The starting design was a 125-residue nanobody modelled against a CopG family transcriptional regulator from Nocardia, with its framework and CDRs resting on a helical stretch of the target. Every structure and binding outcome here was computed, and none was measured.

Target sequence: MALIEIEDLPASTADVLGRRARAAGMPVVAYIRRELTALAGRRVPIDTVVEFLDAERPDQPGPEIDSDAMVLLNTYDLPADAWSMLARRAAATGLPLSDYVRQELITLARRSTIDDLVQEFREAKQQDPSLDIDLDAIVSAIRSVRGQ

Starting nanobody: DVQLVESGGGLVQPGGSLRLSCAASGFISSIIKEGWFRQAPGKEREFIGAIRVKSGSTYYAISERGRFTISRDNSKNTLYLQMNSLRPEDTAVYYCAAAARRLDSSGYLIIQVYWGQGTLVTVSS

Structure prediction before any mutation:
């Protein structure tokens, strides 16, 4: 898998993100760019603290940008508003931006979805074709549990 | 090193009013702003509004429609939230918060947020 450019990212996280990128038909860097941009655009609980802090945001005294944050900027080419939102959330959490992004990618990888579960079963079938895996039945069972 | 204690919560009827207080103690000279939040059962914490300690200027969450007023008594280091025209939807635990300048372990200046314990407001007939 291509290098993700995030120091100390767990191998399990990198593996999950790589599998999702392959399923989406894109390089892992493009996939992570998309997911970080989407994260920046959606409402999250820390945003209440960002609101509290924002009136002290002058024209340009943003948080200090460390060398790891510069690597992230250069690697993912995030839109300026996404970058600004993630930086504000990192400050509200009390983390450097690189640590904040690492934590969010770990959280993203832990989320279980029907598509991830189906892909895990599909990969198991490919490695051992004798497995009796009915993907349609698995999807139906998972939806039934979620529907309750 | 900053302690916040809310008081003034309780049971109030719809349409009623209540004033919450938040007393700050400890390293209060580092505080640059104070604010109010609330959290209803089963919901995310919600920002209400804040006051800048030096200037006394206030700002409120975009969803707030003017039923709540924030003020501060600098001589008592006490933040207030005046709540008017209360509705059952205002039932929540109300928290005060303070943003303070601090130095981290590496010597960088950061803003740290401190929280009170919360005070329960119940709006019910």
């Amino acid at each position: 898998m291509a290098l993700i450019e995030i120091e100390d990212l767990p191998a399990s996280t990198a593996d999950v993100l790589g599998r999702r990128a392959r399923a989406a038909g894109m390089p892992v860097v493009a996939y992570i760019r998309r997911e970080l941009t989407a994260l920046a655009g959606r409402r999250v609980p820390i945003d209440t603290v960002v609101e509290f802090l924002d009136a002290e945001r002058p024209d340009q005294p943003g948080p200090e940008i460390d060398s790891d944050a510069m690597v992230l900027l250069n690697t993912y080419d995030l839109p300026a508003d996404a970058w600004s939102m993630l930086a504000r959330r990192a400050a509200a959490t009390g983390l450097p931006l690189s640590d904040y992004v690492r934590q969010e990618l770990i959280t993203l990888a832990r989320r279980s979805t029907i598509d991830d579960l189906v892909q895990e079963f599909r990969e198991a079938k490919q490695q051992d074709p004798s497995l009796d895996i009915d993907l349609d039945a698995i999807v139906s069972a998972i939806r039934s549990v979620r529907g309750q | 090193d900053v302690q916040l204690v809310e008081s003034g919560g309780g049971l109030v009827q719809p349409g009623g009013s209540l004033r919450l207080s938040c007393a700050a103690s400890g390293f209060i000279s580092s505080i640059i702003k104070e604010g109010w939040f609330r959290q209803a059962p089963g919901k995310e914490r919600e920002f209400i509004g804040a006051i800048r300690v030096k200037s006394g200027s206030t700002y409120y969450a975009i969803s707030e429609r003017g039923r709540f007023t924030i003020s501060r008594d600098n001589s008592k280091n006490t933040l207030y939230l005046q709540m008017n025209s209360l509705r059952p939807e205002d039932t929540a635990v109300y928290y005060c918060a303070a943003a303070a300048r601090r130095l981290d372990s590496s010597g960088y200046l950061i803003i740290q947020v401190y929280w009170g314990q919360g005070t329960l407001v119940t709006v019910s007939s």

Numbering runs sequentially along each chain, with no antibody scheme, and residues are the binder's unless marked as the target's. The interface centred on target F52, which was surrounded by K33 in CDR1, A50 in CDR2, A97, A99 and V113 in CDR3, and framework residues F37 and F47. Y59 hydrogen-bonded to the backbone of target F52 and lay against target A55. The framework also met target P45, T48, V49 and E51.

Step 1 combined G35L, R52Q and Y59F: predicted binding deteriorated sharply versus the starting design. G35 had grazed target F52, and the binder's R52 had grazed target A55. The variant could not be placed reliably, so there were no new contacts to inspect. Leucine may have crowded the target's ring, and phenylalanine lacks the hydroxyl that tyrosine offers for hydrogen bonding, but the effects could not be separated.

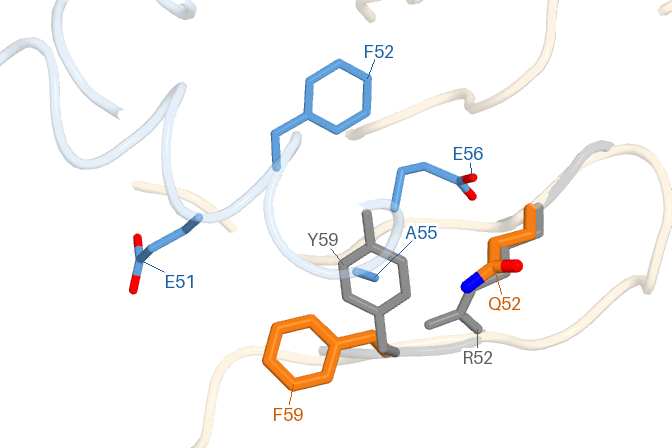
Y59F and R52Q laid onto the earlier pose near target E51, F52, A55 and E56, with old side chains gray, new ones orange and target residues blue. Throughout, dashed lines are the polar contacts of just the one model drawn; some don't hold up in repeat predictions, and the text doesn't count them.

In step 2, the model estimated that E34L with A99Y greatly diminished binding. A99 had sat against target F52, which E34 only brushed, and no credible pose remained. A tyrosine may simply not fit where a methyl group met the ring, although the loss of charge at 34 could also have mattered.

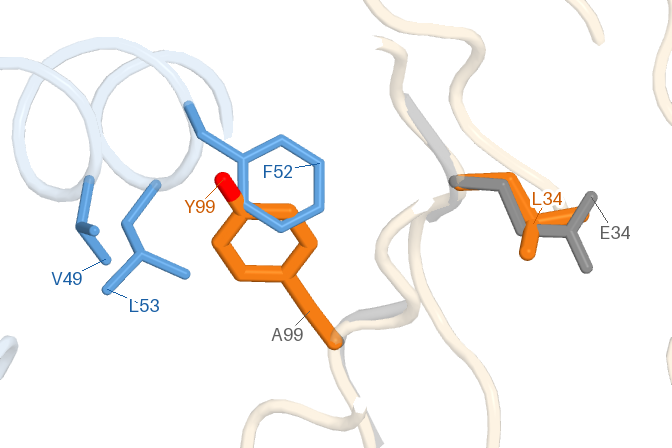
A99Y and E34L superimposed on the earlier pose, with target V49, F52 and L53.

Step 3, A99V alone, behaved in the prediction as a severely compromised binder. Valine adds just two methyl groups, yet alanine's contact with target F52 gave way to an uncertain pose. That suggests very little spare room at 99, at least for a side chain that branches close to the backbone.

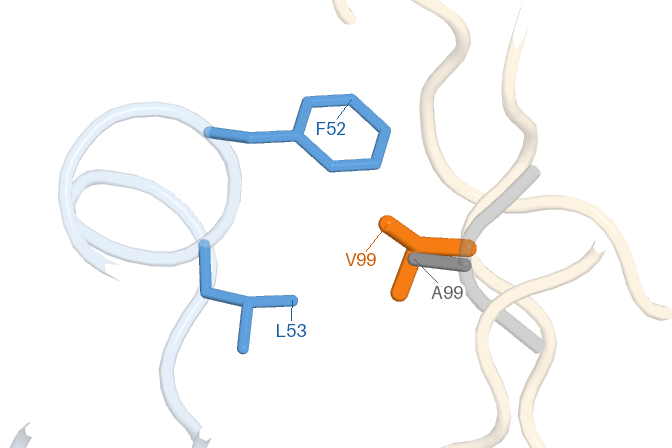
A99V beside target F52 and L53.

Step 4 set K33F against the starting design: much weaker predicted binding. The lysine had leaned on target F52, and the variant had no dependable placement. Two aromatic rings can pack well, but this spot may need a slender, flexible chain with a polar tip.

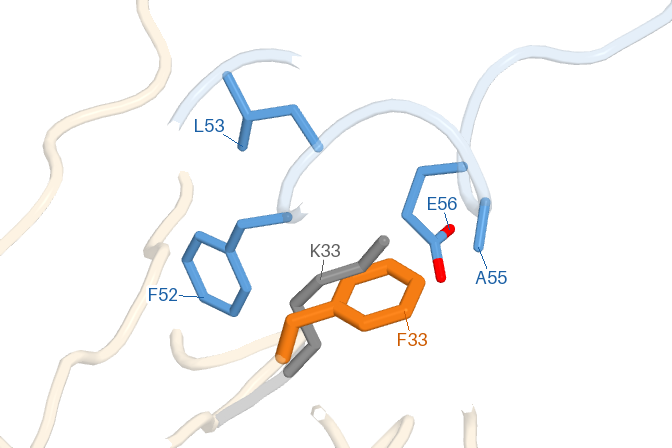
K33F laid onto the earlier pose, with target F52, L53, A55 and E56.

Modelling suggested that, upon G35Y in step 5, the binder lost much of its affinity. Glycine's faint contact with target F52 might look like a gap to fill, but with tyrosine no convincing complex emerged. The absence of a side chain probably leaves the space that the target's ring needs.

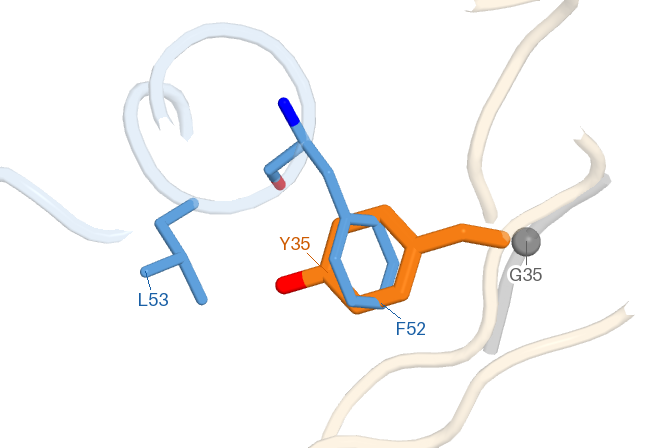
G35Y overlaid on the earlier pose beside target F52 and L53.

Step 6 brought together Y59F, A99V and V113L: computed binding fell far below that of the starting design. All three original residues had contacted target F52, and the variant found no trustworthy pose. A99V had been very damaging by itself, so this said little about the other two mutations.

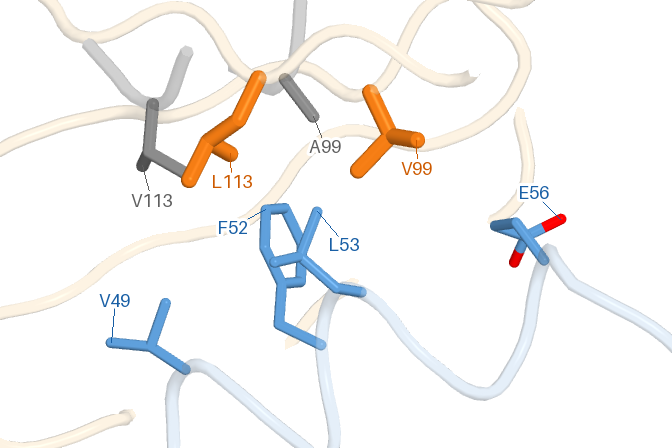
V113L and A99V with target V49, F52, L53 and E56.

For step 7, the model estimated that R52Q left binding about unchanged. Arginine had only skimmed target A55, and glutamine made no lasting contact, while V113 picked up target L53. The arginine apparently contributed little. The mutation was not kept, and the starting design remained the best design so far.

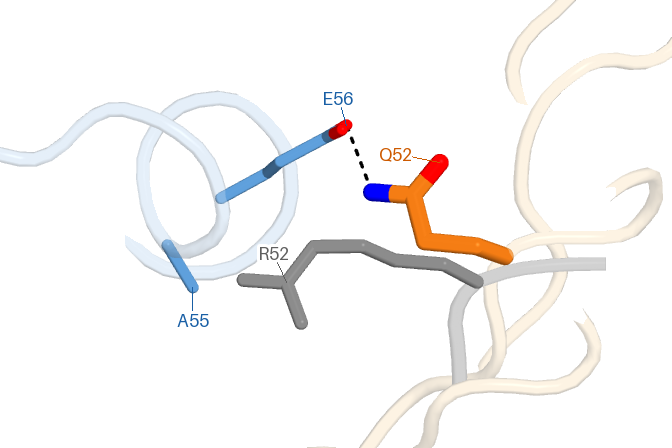
R52Q near target A55 and E56.

The step 8 variant, with E34D, A97L and Y108T, was predicted to be a far poorer binder. A97 had pressed against target F52, whereas E34 and Y108 had only marginal contacts, with target F52 and E64 respectively. Crowding by the leucine is plausible, but with three mutations and no reliable pose it remains a guess.

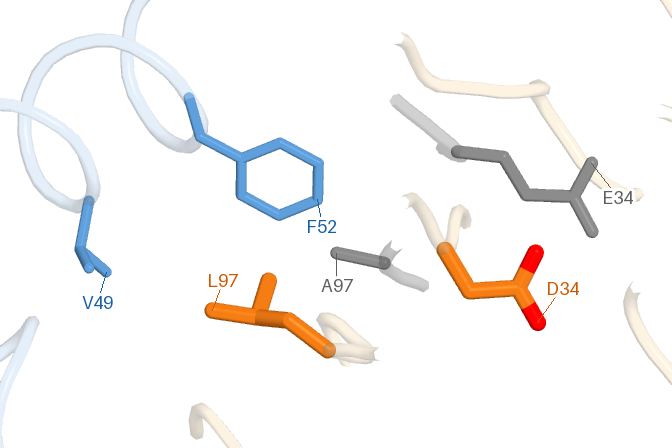
A97L and E34D with target V49 and F52.

Step 9 compared V113Y with the best design so far: far weaker, by the calculation. Valine had formed part of the wall around target F52, and the tyrosine variant could not be positioned with confidence. A large ring again seemed to be more than that pocket could take.

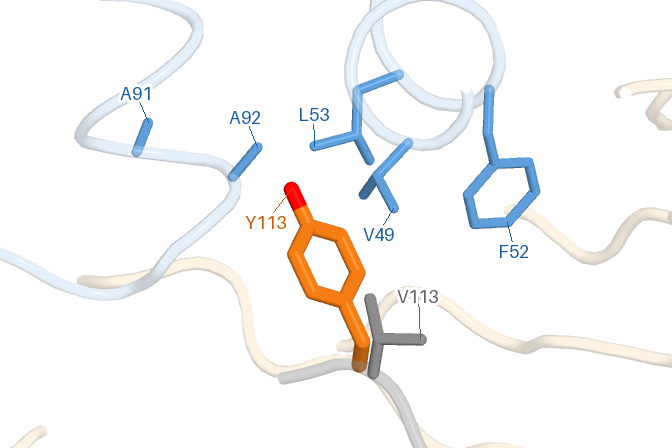
V113Y among target V49, F52, L53, A91 and A92.

With R52N and I111W in step 10, modelling suggested that the binder gained affinity. I111 had scarcely reached target L53, but the broader tryptophan packed against it, while N52 only brushed target E56. Y108 also settled onto target D66. The gain came despite the loss of Y59's hydrogen bond, F47's packing with target T48 and V113's with target F52. Tryptophan looks the likelier contributor, though this step did not isolate it. Both mutations were carried forward.

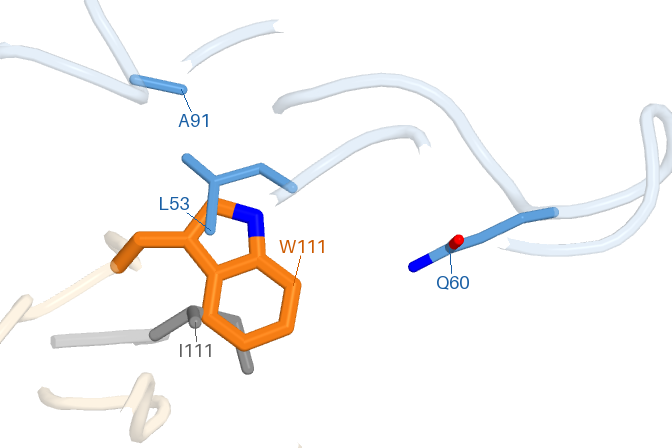
I111W with target L53, Q60 and A91.

Step 11 added K33Y and E34D: predicted binding declined versus the best design so far. In that design K33 lay against target F52 and hydrogen-bonded to the backbone of target L53. Y33 contacted target F52, L53 and E56, with a hydrogen bond to the last, and D34 lost the glutamate's light touch on target F52. The pose also changed, so the tyrosine's added contacts may have come at the expense of the overall fit.

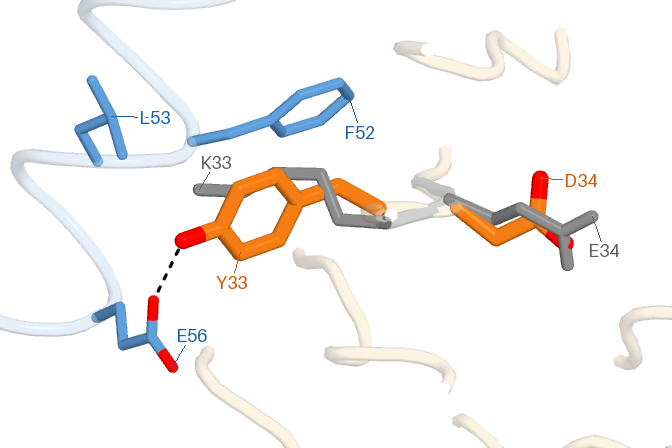
K33Y and E34D near target F52, L53 and E56, with the old binder laid onto the new pose.

In step 12, A50T was estimated to make essentially no difference to binding. Threonine met target F52 as alanine had, and K33 gained a hydrogen bond to that residue's backbone. This side of the pocket seemed to tolerate a little extra bulk without rewarding it, and alanine stayed.

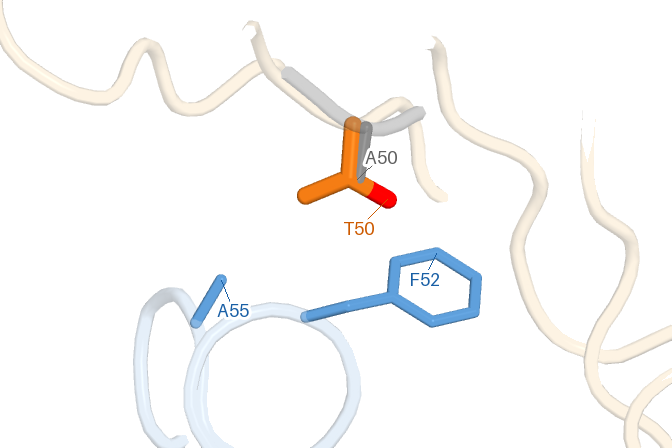
A50T beside target F52 and A55.

Step 13, G35M with Y108H, behaved in the model as a badly compromised binder. G35 had been just within reach of target F52, Y108 had rested on target D66, and the variant had no well-defined pose. The histidine may share the blame, but leucine, tyrosine and methionine at 35 had now each appeared in a large loss, consistent with a need for empty space there.

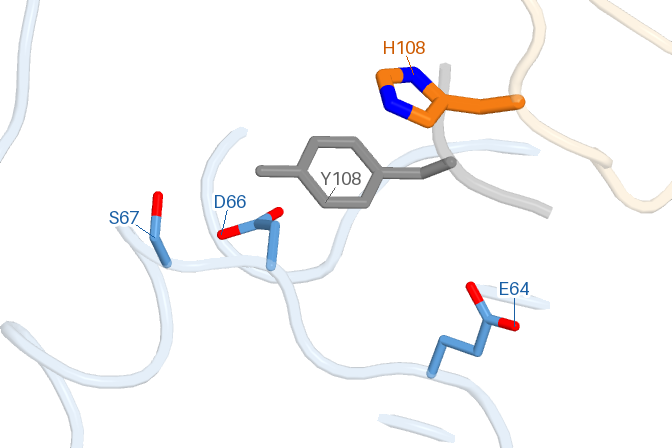
Y108H placed on the earlier pose, with target E64, D66 and S67.

Step 14 set I32F, R101N and Y108L against the best design so far: much stronger predicted binding. Neither I32 nor R101 had held a steady contact. Now F32 packed against target Q60, N101 lightly touched target Q60 and P61, and L108 met target E64 as well as D66. L109 formed a backbone-to-backbone hydrogen bond with target E64, S57 reached target E56, and K33 bonded to the backbone of target F52.

Nonpolar side chains can lie along the methylene groups of glutamine and glutamate, and the smaller residues at 101 and 108 may have let CDR3 settle closer to the target's loop. No single mutation can be credited, and all three were kept.

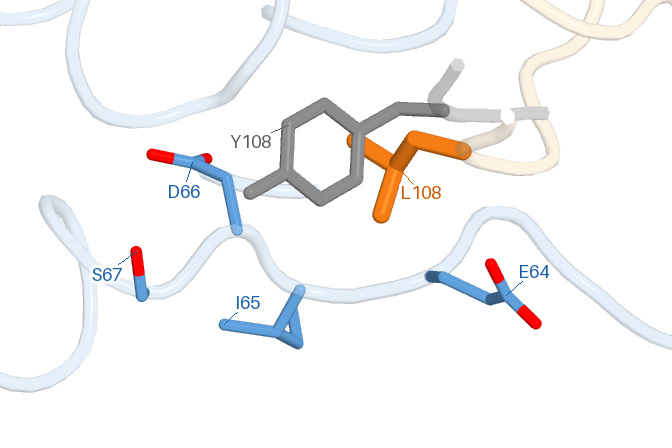
Y108L alongside target E64, I65, D66 and S67.

Upon the reversion W111I in step 15, modelling suggested that the binder lost affinity. Tryptophan had been covering target L53, G62 and P63 and hydrogen-bonding to the backbone of target P61. Isoleucine managed only glancing contacts with target L53, R57, A91 and G94. The packing of F32 and S57 disappeared too, as did L109's backbone pairing. This isolated the value of W111 and hinted that its broad ring steadied the surrounding interface.

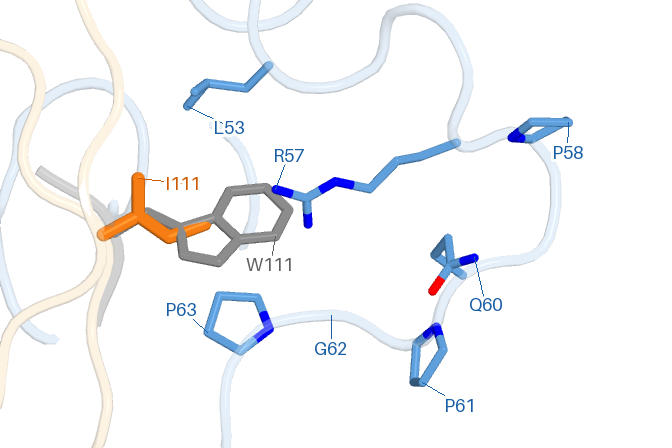
W111I with target L53, R57, P58 and Q60 through P63.

Step 16 paired N101H with W111I: expected binding dropped relative to the best design so far. Histidine lost asparagine's slight contacts with target Q60 and P61, and isoleucine again gave up the tryptophan's hold on the loop. Y59 gained target E51, while S57 lost target E56. The reversion could account for the drop, and histidine did not rescue it, so N101 and W111 stayed.

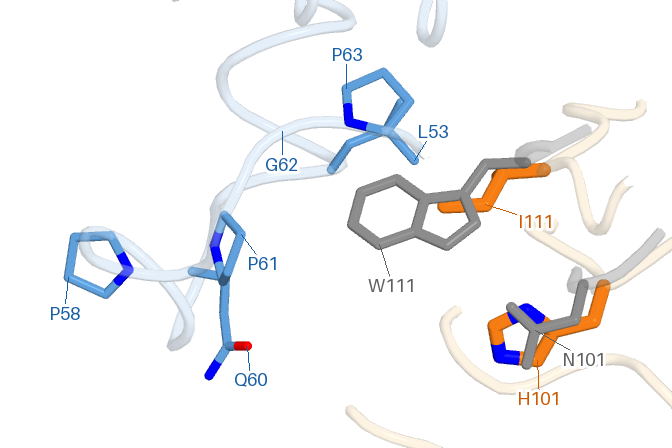
W111I and N101H with target L53, P58 and Q60 through P63.

For step 17, the model estimated that T58I did not appreciably change binding. Threonine and isoleucine both merely grazed target E56, so the extra hydrophobic surface presumably had little to bury itself against. Threonine was retained.

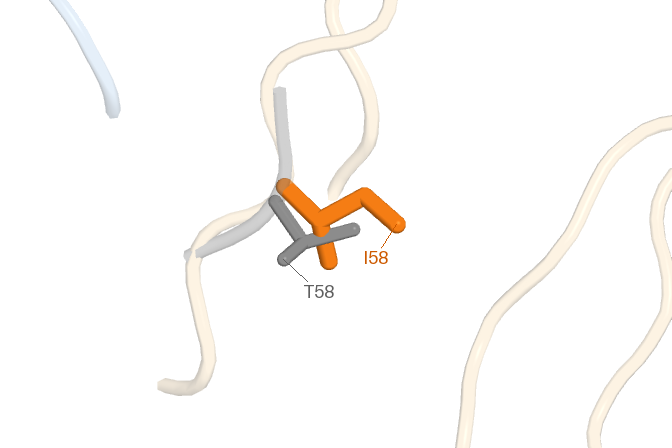
T58I, with no target residue near enough to be drawn.

The step 18 variant, D104L, behaved in the prediction as an improved binder. Aspartate had hardly touched target P96, whereas leucine packed against it. Proline's nonpolar ring probably suits leucine better than a carboxylate, which is costly to strip of water. W111 lost its hydrogen bond to target P61, suggesting that this bond was dispensable. The mutation was kept.

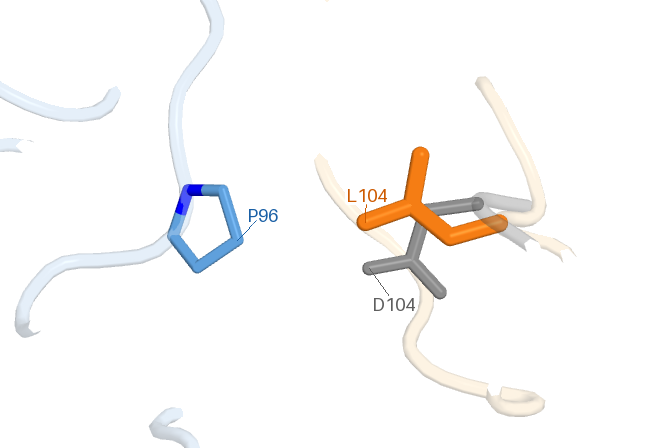
D104L beside target P96.

That made the best design overall the one carrying I32F, R52N, R101N, D104L, Y108L and I111W. It had a confidently modelled interface and was predicted to bind far better than the start.

Final nanobody: DVQLVESGGGLVQPGGSLRLSCAASGFISSIFKEGWFRQAPGKEREFIGAINVKSGSTYYAISERGRFTISRDNSKNTLYLQMNSLRPEDTAVYYCAAAANRLLSSGLLIWQVYWGQGTLVTVSS

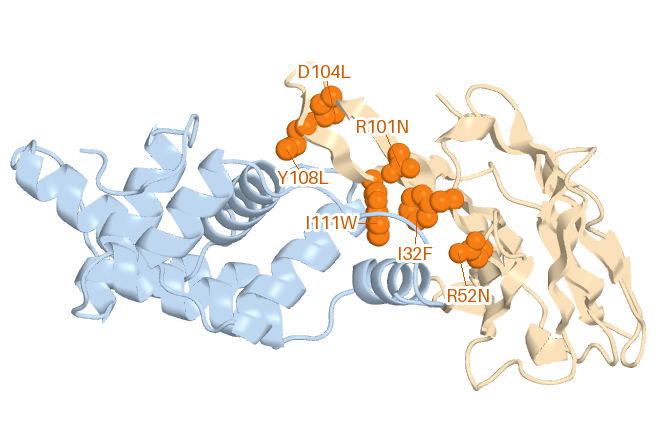
The whole final complex, with the target pale blue, the binder pale orange and side chains that differ from the start shown as orange spheres.

For this target, the predictions favored a snug pocket around target F52, with glycine at 35, small residues at 50, 97 and 99, valine at 113, and the rings of F37 and F47. Lysine was preferred to either aromatic tried at 33, and in the final model it both flanked the ring and hydrogen-bonded to the backbone of target F52, L53 and A55. W115 against target V49 and a salt bridge from E44 to target R43 completed the framework's share, though neither was varied.

The predicted gains came with added contact along the target's loops. The favored set had tryptophan at 111 across target L53, G62 and P63, and leucine at 104 on target P96, each supported by a single-mutation comparison. F32 and a hydrogen-bonding N101 at target Q60, with L108 along target E64, D66 and P96, were supported only as a group. Next to them, L109 paired backbones with target E64, and I110 lay on target L95 and P96. The main thing the predictions argued against was added bulk around target F52, especially at 35, 99 and 113 and possibly at 97.